Side-chain replacements in a nanobody against a Kingella acetyltransferase

The target is the [ribosomal protein bS18]-alanine N-acetyltransferase of Kingella, possibly a single domain of it. The site consists mostly of strand residues, with a neighbouring helix and adjoining loops.

Target sequence: MIQIRELLPEETAQLAQLEAKNHPSPWSEAHFKAACTSSHDTVWLLQVHQEWAAWMVWQHVCGEIELHLITTAAEHRRQGLAGRLLQALEKAACTLNAQRILLEVRASNTAAQQLYHKHGFVQIATRKNYYGGTEDAWIMEKLC

Starting nanobody (VHH) sequence: EVQLVESGGGLVQAGGSLRLSCVASGIIVKLNPMAWYRQPPGNERDWVATIVADRTYYADSVKGRFTVSRDNAKNTLYLQMNSLEPEDTATYYCWDFTNMIWGQGTLVTVSS

Predicted starting complex, target first:
């Protein structure tokens, strides 16, 4: 019932509309189009039955994976869907023989930090005032 | 039951040194990614240092002054703090990434 697949290029407008409803700093349609056409980027869509419930954008370059975006639709939250996307990313990292997965997360985003901790991510740096000049980013890493 | 107990805090003059300890039970310090965080009075908790496998990472504000290490026989994580500054005044916490658990904290006060 839960399926994860790559987003089709013609689906970017629909995803951007959902992203705008579900994220305070949403990716635009242009961002999703750029990711869909890049050889290094992957856009995943998680469907519950036929509903678009969660999505992820990640990049693989030179043995490293960077997680750029992970969003769960509000009506589908607290069902472990972001965790399912992270598990799929971890499996992809193993298949690609990546050395590590890196991400950035707001210092105030405790829920995301706890999810990343559960998946074996550890904080390795802080970027002071990274978000809007006023909020720090945690840099987190999972070694593969 | 996982438990982390910090100790070694106290009052020290600027330029001084302290070594903090975090004694662990219910985990194996050698195998678990661990960190030190600190909370200055009236402020949020800040990251200080991480040790994972054989690698160490430090916040810019403490690089060259602080060293994180392990004693596997004692199942203990250490934070050696040298050249202490008044801005280092905080409650220092040990963190275990695997079980997502904090210690109780130990207070460090650096006077000018």
């Amino acid at each position: 019932m839960i399926q994860i697949r790559e987003l089709l290029p013609e689906e970017t407008a629909q995803l951007a509309q959902l992203e705008a409803k579900n994220h305070p700093s949403p990716w635009s349609e242009a961002h999703f189009k750029a990711a869909c056409t890049s050889s290094h980027d992957t856009v995943w869509l998680l469907q519950v039955h036929q509903e678009w419930a969660a999505w992820m954008v990640w990049q693989h370059v030179c043995g490293e994976i960077e997680l750029h975006l992970i969003t769960t639709a509000a009506e589908h939250r607290r069902q472990g869907l972001a965790g399912r996307l992270l598990q799929a990313l971890e499996k992809a990292a193993c298949t690609l023989n990546a050395q590590r997965i890196l991400l950035e997360v707001r210092a105030s985003n405790t829920a995301a930090q706890q999810l990343y901790h559960k998946h074996g991510f550890v904080q390795i740096a802080t970027r002071k005032n990274y978000y809007g000049g006023t909020e720090d980013a945690w840099i987190m890493e999972k070694l593969c | 039951e996982v438990q982390l107990v910090e100790s070694g805090g106290g009052l020290v003059q600027a330029g001084g040194s302290l070594r903090l300890s975090c004694v662990a039970s219910g985990i194996i310090v050698k195998l678990n990614p661990m960190a030190w965080y600190r909370q200055p009075p009236g402020n949020e908790r800040d990251w200080v240092a991480t040790i994972v496998a054989d690698r160490t990472y430090y916040a810019d504000s403490v690089k060259g002054r602080f060293t994180v290490s392990r004693d596997n026989a004692k199942n203990t994580l250490y934070l050696q703090m040298n050249s202490l500054e008044p801005e280092d005044t905080a409650t220092y916490y040990c963190w275990d990434f695997t079980n997502m658990i904090w210690g109780q904290g130990t207070l460090v006060t650096v006077s000018s």

Residues are numbered sequentially along each chain, not by an antibody scheme. The target's strands present V122, Q123, I124, A125, E141 and L143, mixing nonpolar surface with hydrogen-bonding groups and a negative charge, while the helix presents H117 and K118. Each step alters the incumbent, the best design so far. All structures and outcomes are computed, and none has been confirmed by experiment.

1. W95->S is called far worse for predicted binding. In the starting design, W95 of CDR3 rests against target H117; with serine, the binder cannot be placed reliably. A small hydroxyl side chain probably cannot replace the broad surface of the indole ring. W95 stays.

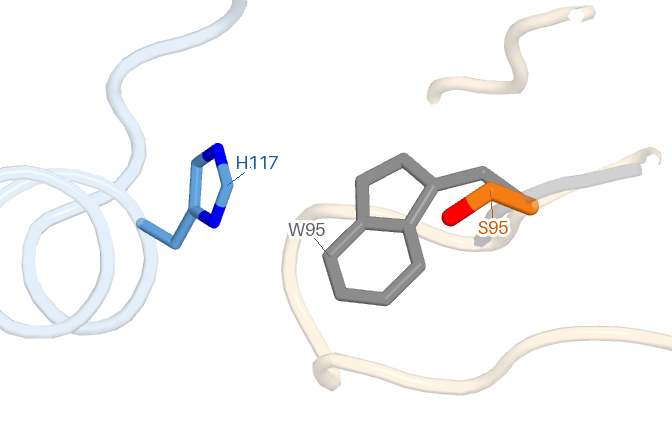
W95->S is overlaid on the earlier pose beside target H117, with the old side chain gray, the new one orange and target residues blue. The close-ups each come from a single predicted structure, whose polar contacts are dashed; the description keeps to bonds found in a majority of the models.

2. Within the binder, N32->Y leaves predicted affinity about the same. Neither side chain at this CDR1 position makes a consistent contact with the target, which may be why the added ring is tolerated. The starting design remains the incumbent.

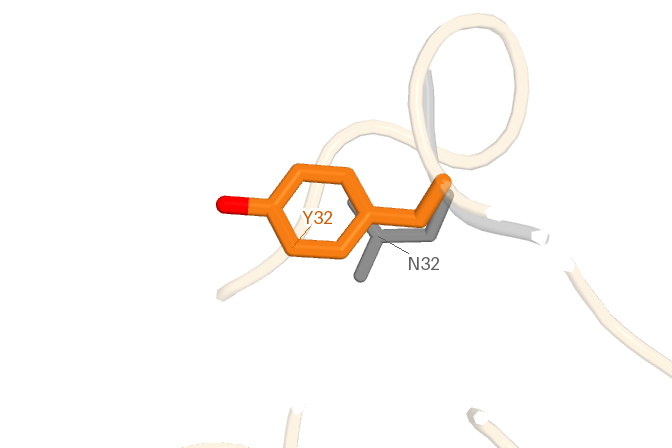
N32->Y is shown, with no target residue near enough to draw.

3. The variant with P33->T, Y57->F and F97->A looks, in prediction, like a worse binder than the incumbent. Beforehand, P33 in CDR1 lies against target V122, and F97 in CDR3 against target H117 and V122. Y57 in CDR2 touches target I124 and hydrogen-bonds to E141. The variant has no dependable placement. Losing the tyrosine hydroxyl or the F97 ring could matter, but the replacements cannot be judged separately, and none is kept.

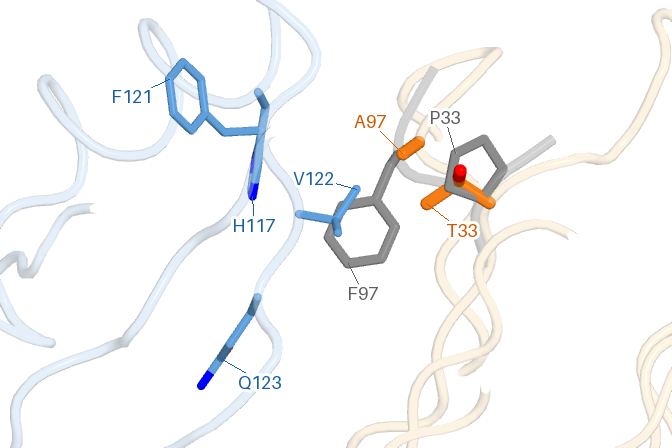
F97->A and P33->T are overlaid on the earlier pose with target H117, F121, V122 and Q123.

4. The thing to know about P33->I, R55->G and M100->Q is that together they greatly weaken the modelled interaction. In the incumbent, P33 meets target V122, R55 in CDR2 forms a salt bridge with target E141 and touches L143, and M100 in CDR3 lies along target H117 and K118. The new contacts are uncertain, but glycine cannot supply the charge, glutamine is more polar than methionine, and isoleucine adds bulk. Any of these may contribute, and all are discarded.

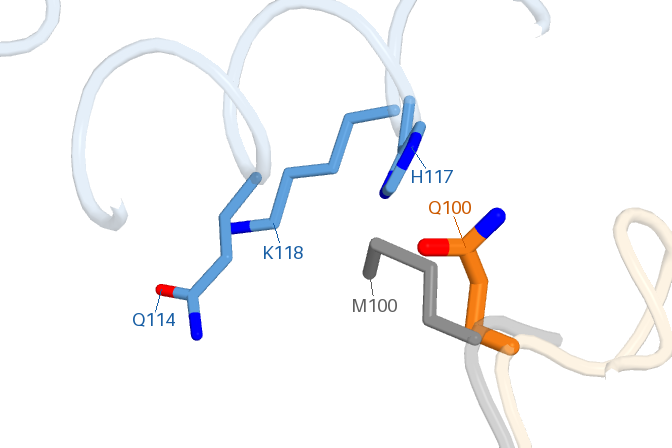
M100->Q is overlaid on the earlier pose with target Q114, H117 and K118.

5. The effect of P33->L on predicted binding, judged against the incumbent, is a large reduction. Proline sits against target V122, whereas leucine yields no trustworthy complex. Because this replacement is made alone, it suggests that the position has little room for a longer side chain, even a nonpolar one facing valine. P33 stays.

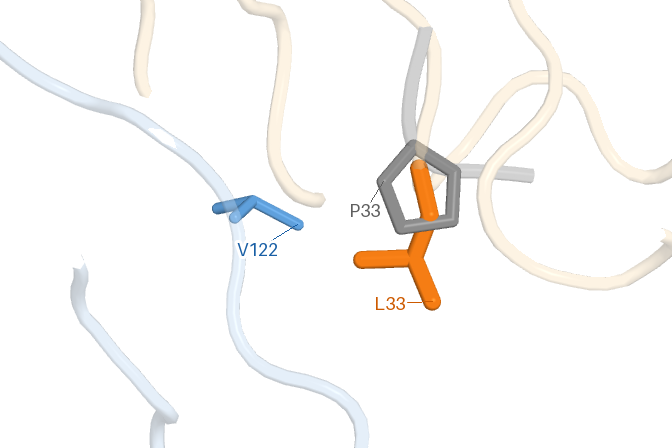
P33->L is shown with target V122.

6. For P33->D, T50->I and Y57->F, the computed call is far worse. The incumbent's T50, in CDR2, hydrogen-bonds to the backbone of target Q123, and its Y57 to target E141. The variant removes both hydroxyls and puts a charge at the position facing nonpolar target V122. Its pose is unresolved, and the cost cannot be assigned to one replacement. The incumbent stands.

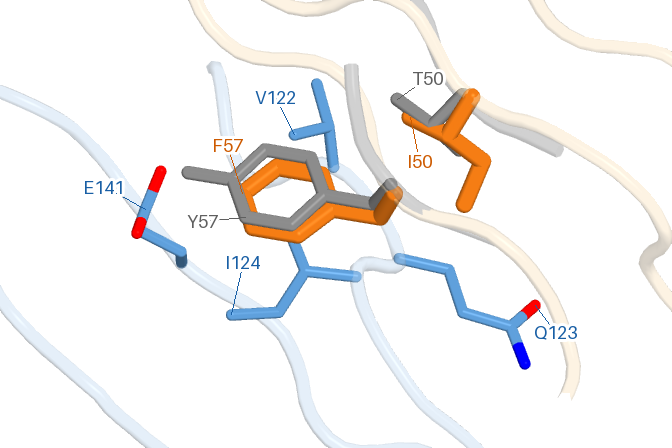
Y57->F and T50->I are overlaid on the earlier pose with target V122, Q123, I124 and E141.

7. Within the binder, F97->N increases predicted affinity for the target. Phenylalanine simply leans on target H117 and V122. Asparagine keeps the V122 contact and hydrogen-bonds to both H117 and the backbone of target F121, while binder framework W47 gains a hydrogen bond to the backbone of target Q123. The amide appears to satisfy polar groups that the ring could not. This variant becomes the incumbent.

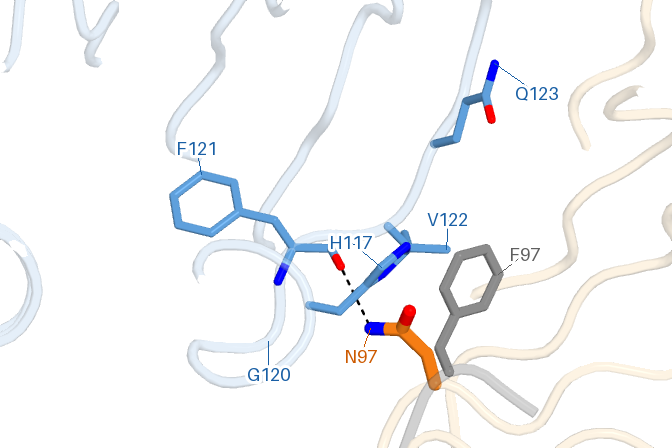
F97->N is shown with target H117, G120, F121, V122 and Q123.

8. The T50->Y variant looks like a far worse binder than the incumbent when modelled. T50 fits against target V122 while bonding to the Q123 backbone; with tyrosine, no convincing arrangement emerges. Tyrosine also has a hydroxyl, but carries it much farther out, on a ring that probably crowds the target strand. T50 is retained.

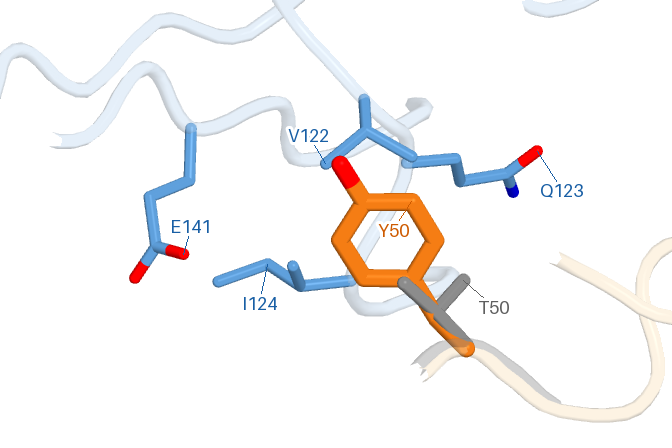
T50->Y is overlaid on the earlier pose with target V122, Q123, I124 and E141.

9. The main point about P33->Q, Y57->K and N97->D is that they sharply weaken the predicted interaction. The variant's contacts cannot be established. Glutamine lengthens the side chain facing target V122, and lysine removes the ring lying on target I124, although its charge might suit E141. Aspartate lacks the donor group of N97, which hydrogen-bonds to target H117 and the F121 backbone. Each is a possible cause, and the incumbent is unchanged.

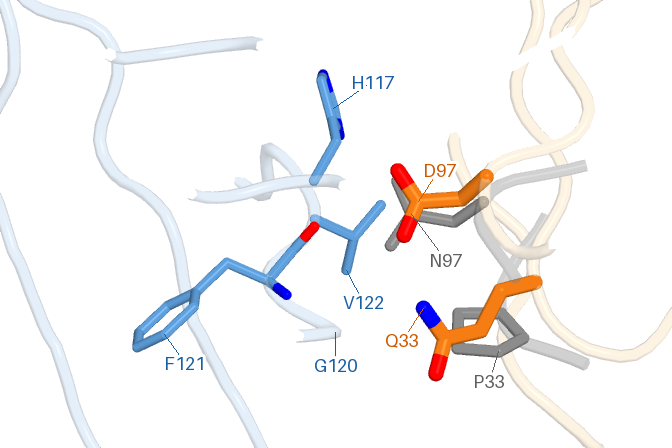
N97->D and P33->Q are shown with target H117, G120, F121 and V122.

10. The joint effect of T50->S, R55->Y and N97->H on computed binding is a large reduction. Serine lacks the methyl group of T50, which adjoins target V122, and histidine alters the geometry that lets N97 reach target H117 and F121. Tyrosine removes a positive charge near target R100, but also gives up the salt bridge to E141. Without a reliable pose or single replacements, these effects remain entangled. None is carried forward.

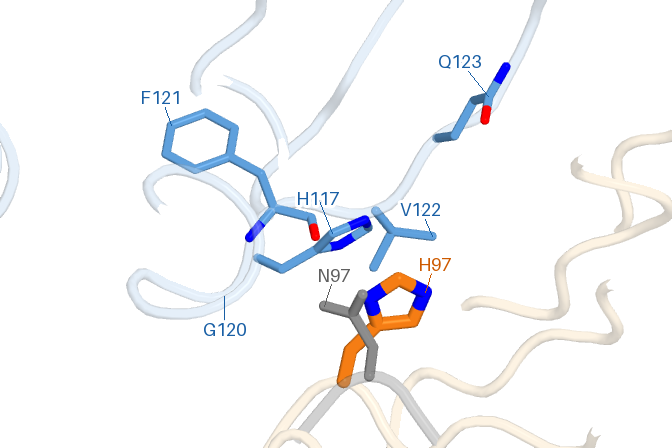
N97->H is shown with target H117, G120, F121, V122 and Q123.

11. For T56->L, the call is essentially no difference in predicted binding. Although this CDR2 position lies between the binder's interface residues R55 and Y57, neither threonine nor leucine engages the target steadily. The incumbent keeps T56.

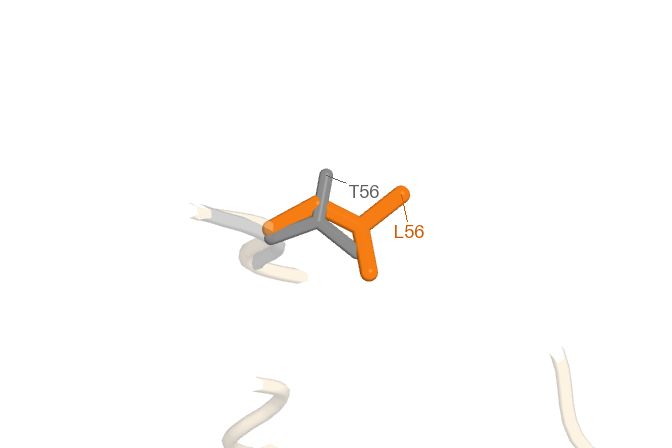
T56->L is shown, with no target residue near enough to draw.

12. Within the binder, N32->Y, V52->N and M100->L together increase expected affinity. Position 32 still makes no lasting target contact. In CDR2, V52 touches only target L143, whereas N52 also reaches V122 and hydrogen-bonds to E141. M100 by now lies against target Q114, H117 and K118, and leucine keeps H117 and K118. Binder framework Y37 loses its contact with target W138. The new N52 interactions are a plausible source of the gain, though this step does not isolate them. All three replacements enter the incumbent.

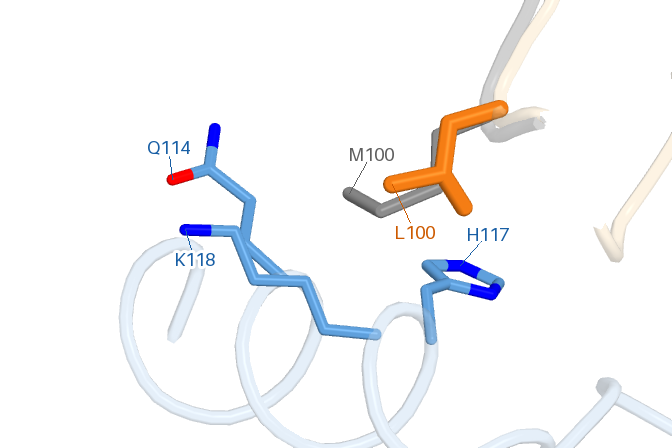
M100->L is shown with target Q114, H117 and K118.

13. The P33->S variant looks like a better binder than the incumbent in prediction. Proline rests on target V122 and serine only grazes it, so the contacts do not explain the gain. A small residue with a freer backbone might let neighbouring residues settle more comfortably. S33 is carried forward.

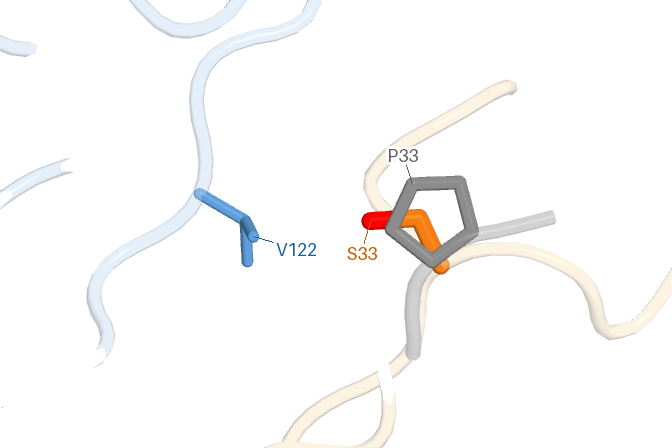
P33->S is shown with target V122.

14. The thing to know about N52->K is that it greatly weakens the computed interaction. N52 lies against target V122 and L143 and hydrogen-bonds to E141; the lysine variant finds no well-defined position on the target. Lysine could in principle pair with E141, but it may be too long for this space, or poorly tolerated near binder R55, which already engages that glutamate. N52 stays.

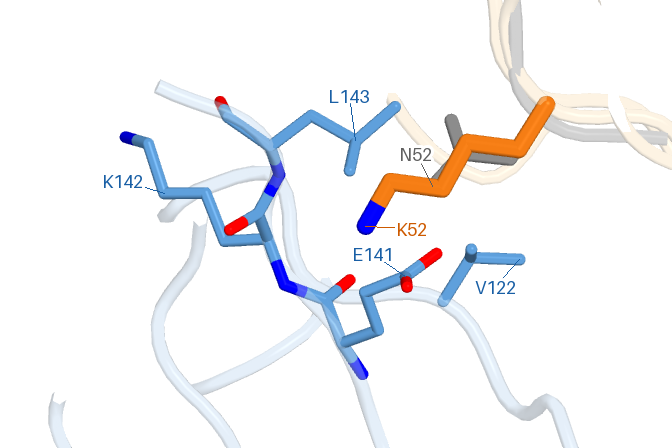
N52->K is overlaid on the earlier pose with target V122, E141, K142 and L143.

15. The effect of N52->V on predicted binding, judged against the incumbent, is a large reduction. Restoring valine preserves the contact with target L143 but loses both the V122 contact and the hydrogen bond to E141. This reversion isolates the value of asparagine in the incumbent and supports the inference that it contributes to the gain in step 12. N52 is retained.

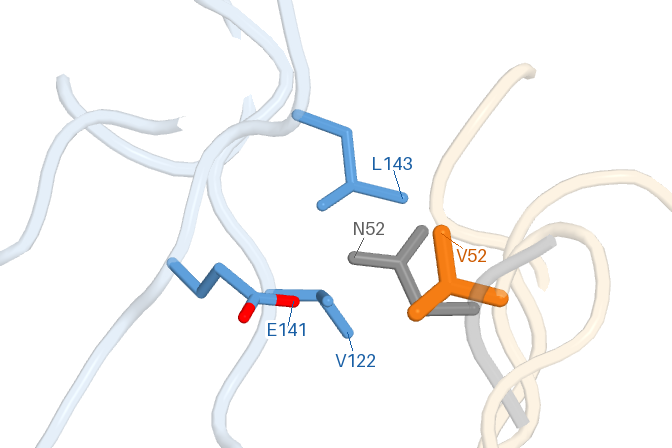
N52->V is shown with target V122, E141 and L143.

The best design overall is that of step 13, carrying N32->Y, P33->S, V52->N, F97->N and M100->L. It is predicted to bind far better than the starting nanobody, and its interface is modelled with confidence.

Final sequence: EVQLVESGGGLVQAGGSLRLSCVASGIIVKLYSMAWYRQPPGNERDWVATINADRTYYADSVKGRFTVSRDNAKNTLYLQMNSLEPEDTATYYCWDNTNLIWGQGTLVTVSS

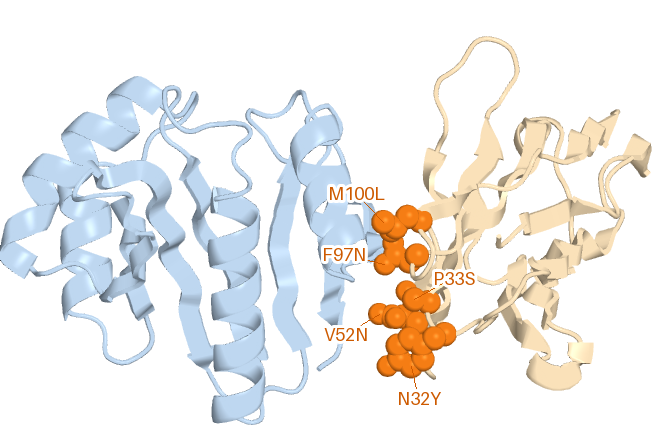
The final complex is shown with the target pale blue, the binder pale orange and the side chains that differ from the start as orange spheres.

Against this target, the predictions favor compact polar side chains that hydrogen-bond while fitting closely around target V122. The clearest cases are binder N97, which reaches target H117 and the F121 backbone, and binder N52, which reaches target E141. Binder T50 does likewise at the backbone of target Q123. Around them, framework Y37 and W47 hydrogen-bond to target Q123, with W47 also covering I124 and A125, and binder R55 and Y57 offer a charge and a hydroxyl to target E141, although none of these four is tested alone. At the target helix, the predictions favor tryptophan over serine at binder position 95 and accommodate nonpolar methionine or leucine at 100. Position 33 fares best with serine, while the single replacements at 32 and 56 make little difference. The changes to avoid, on the computed evidence, are added bulk at binder positions 33 and 50, loss of the ring at 95, and lysine or valine in place of the amide at 52.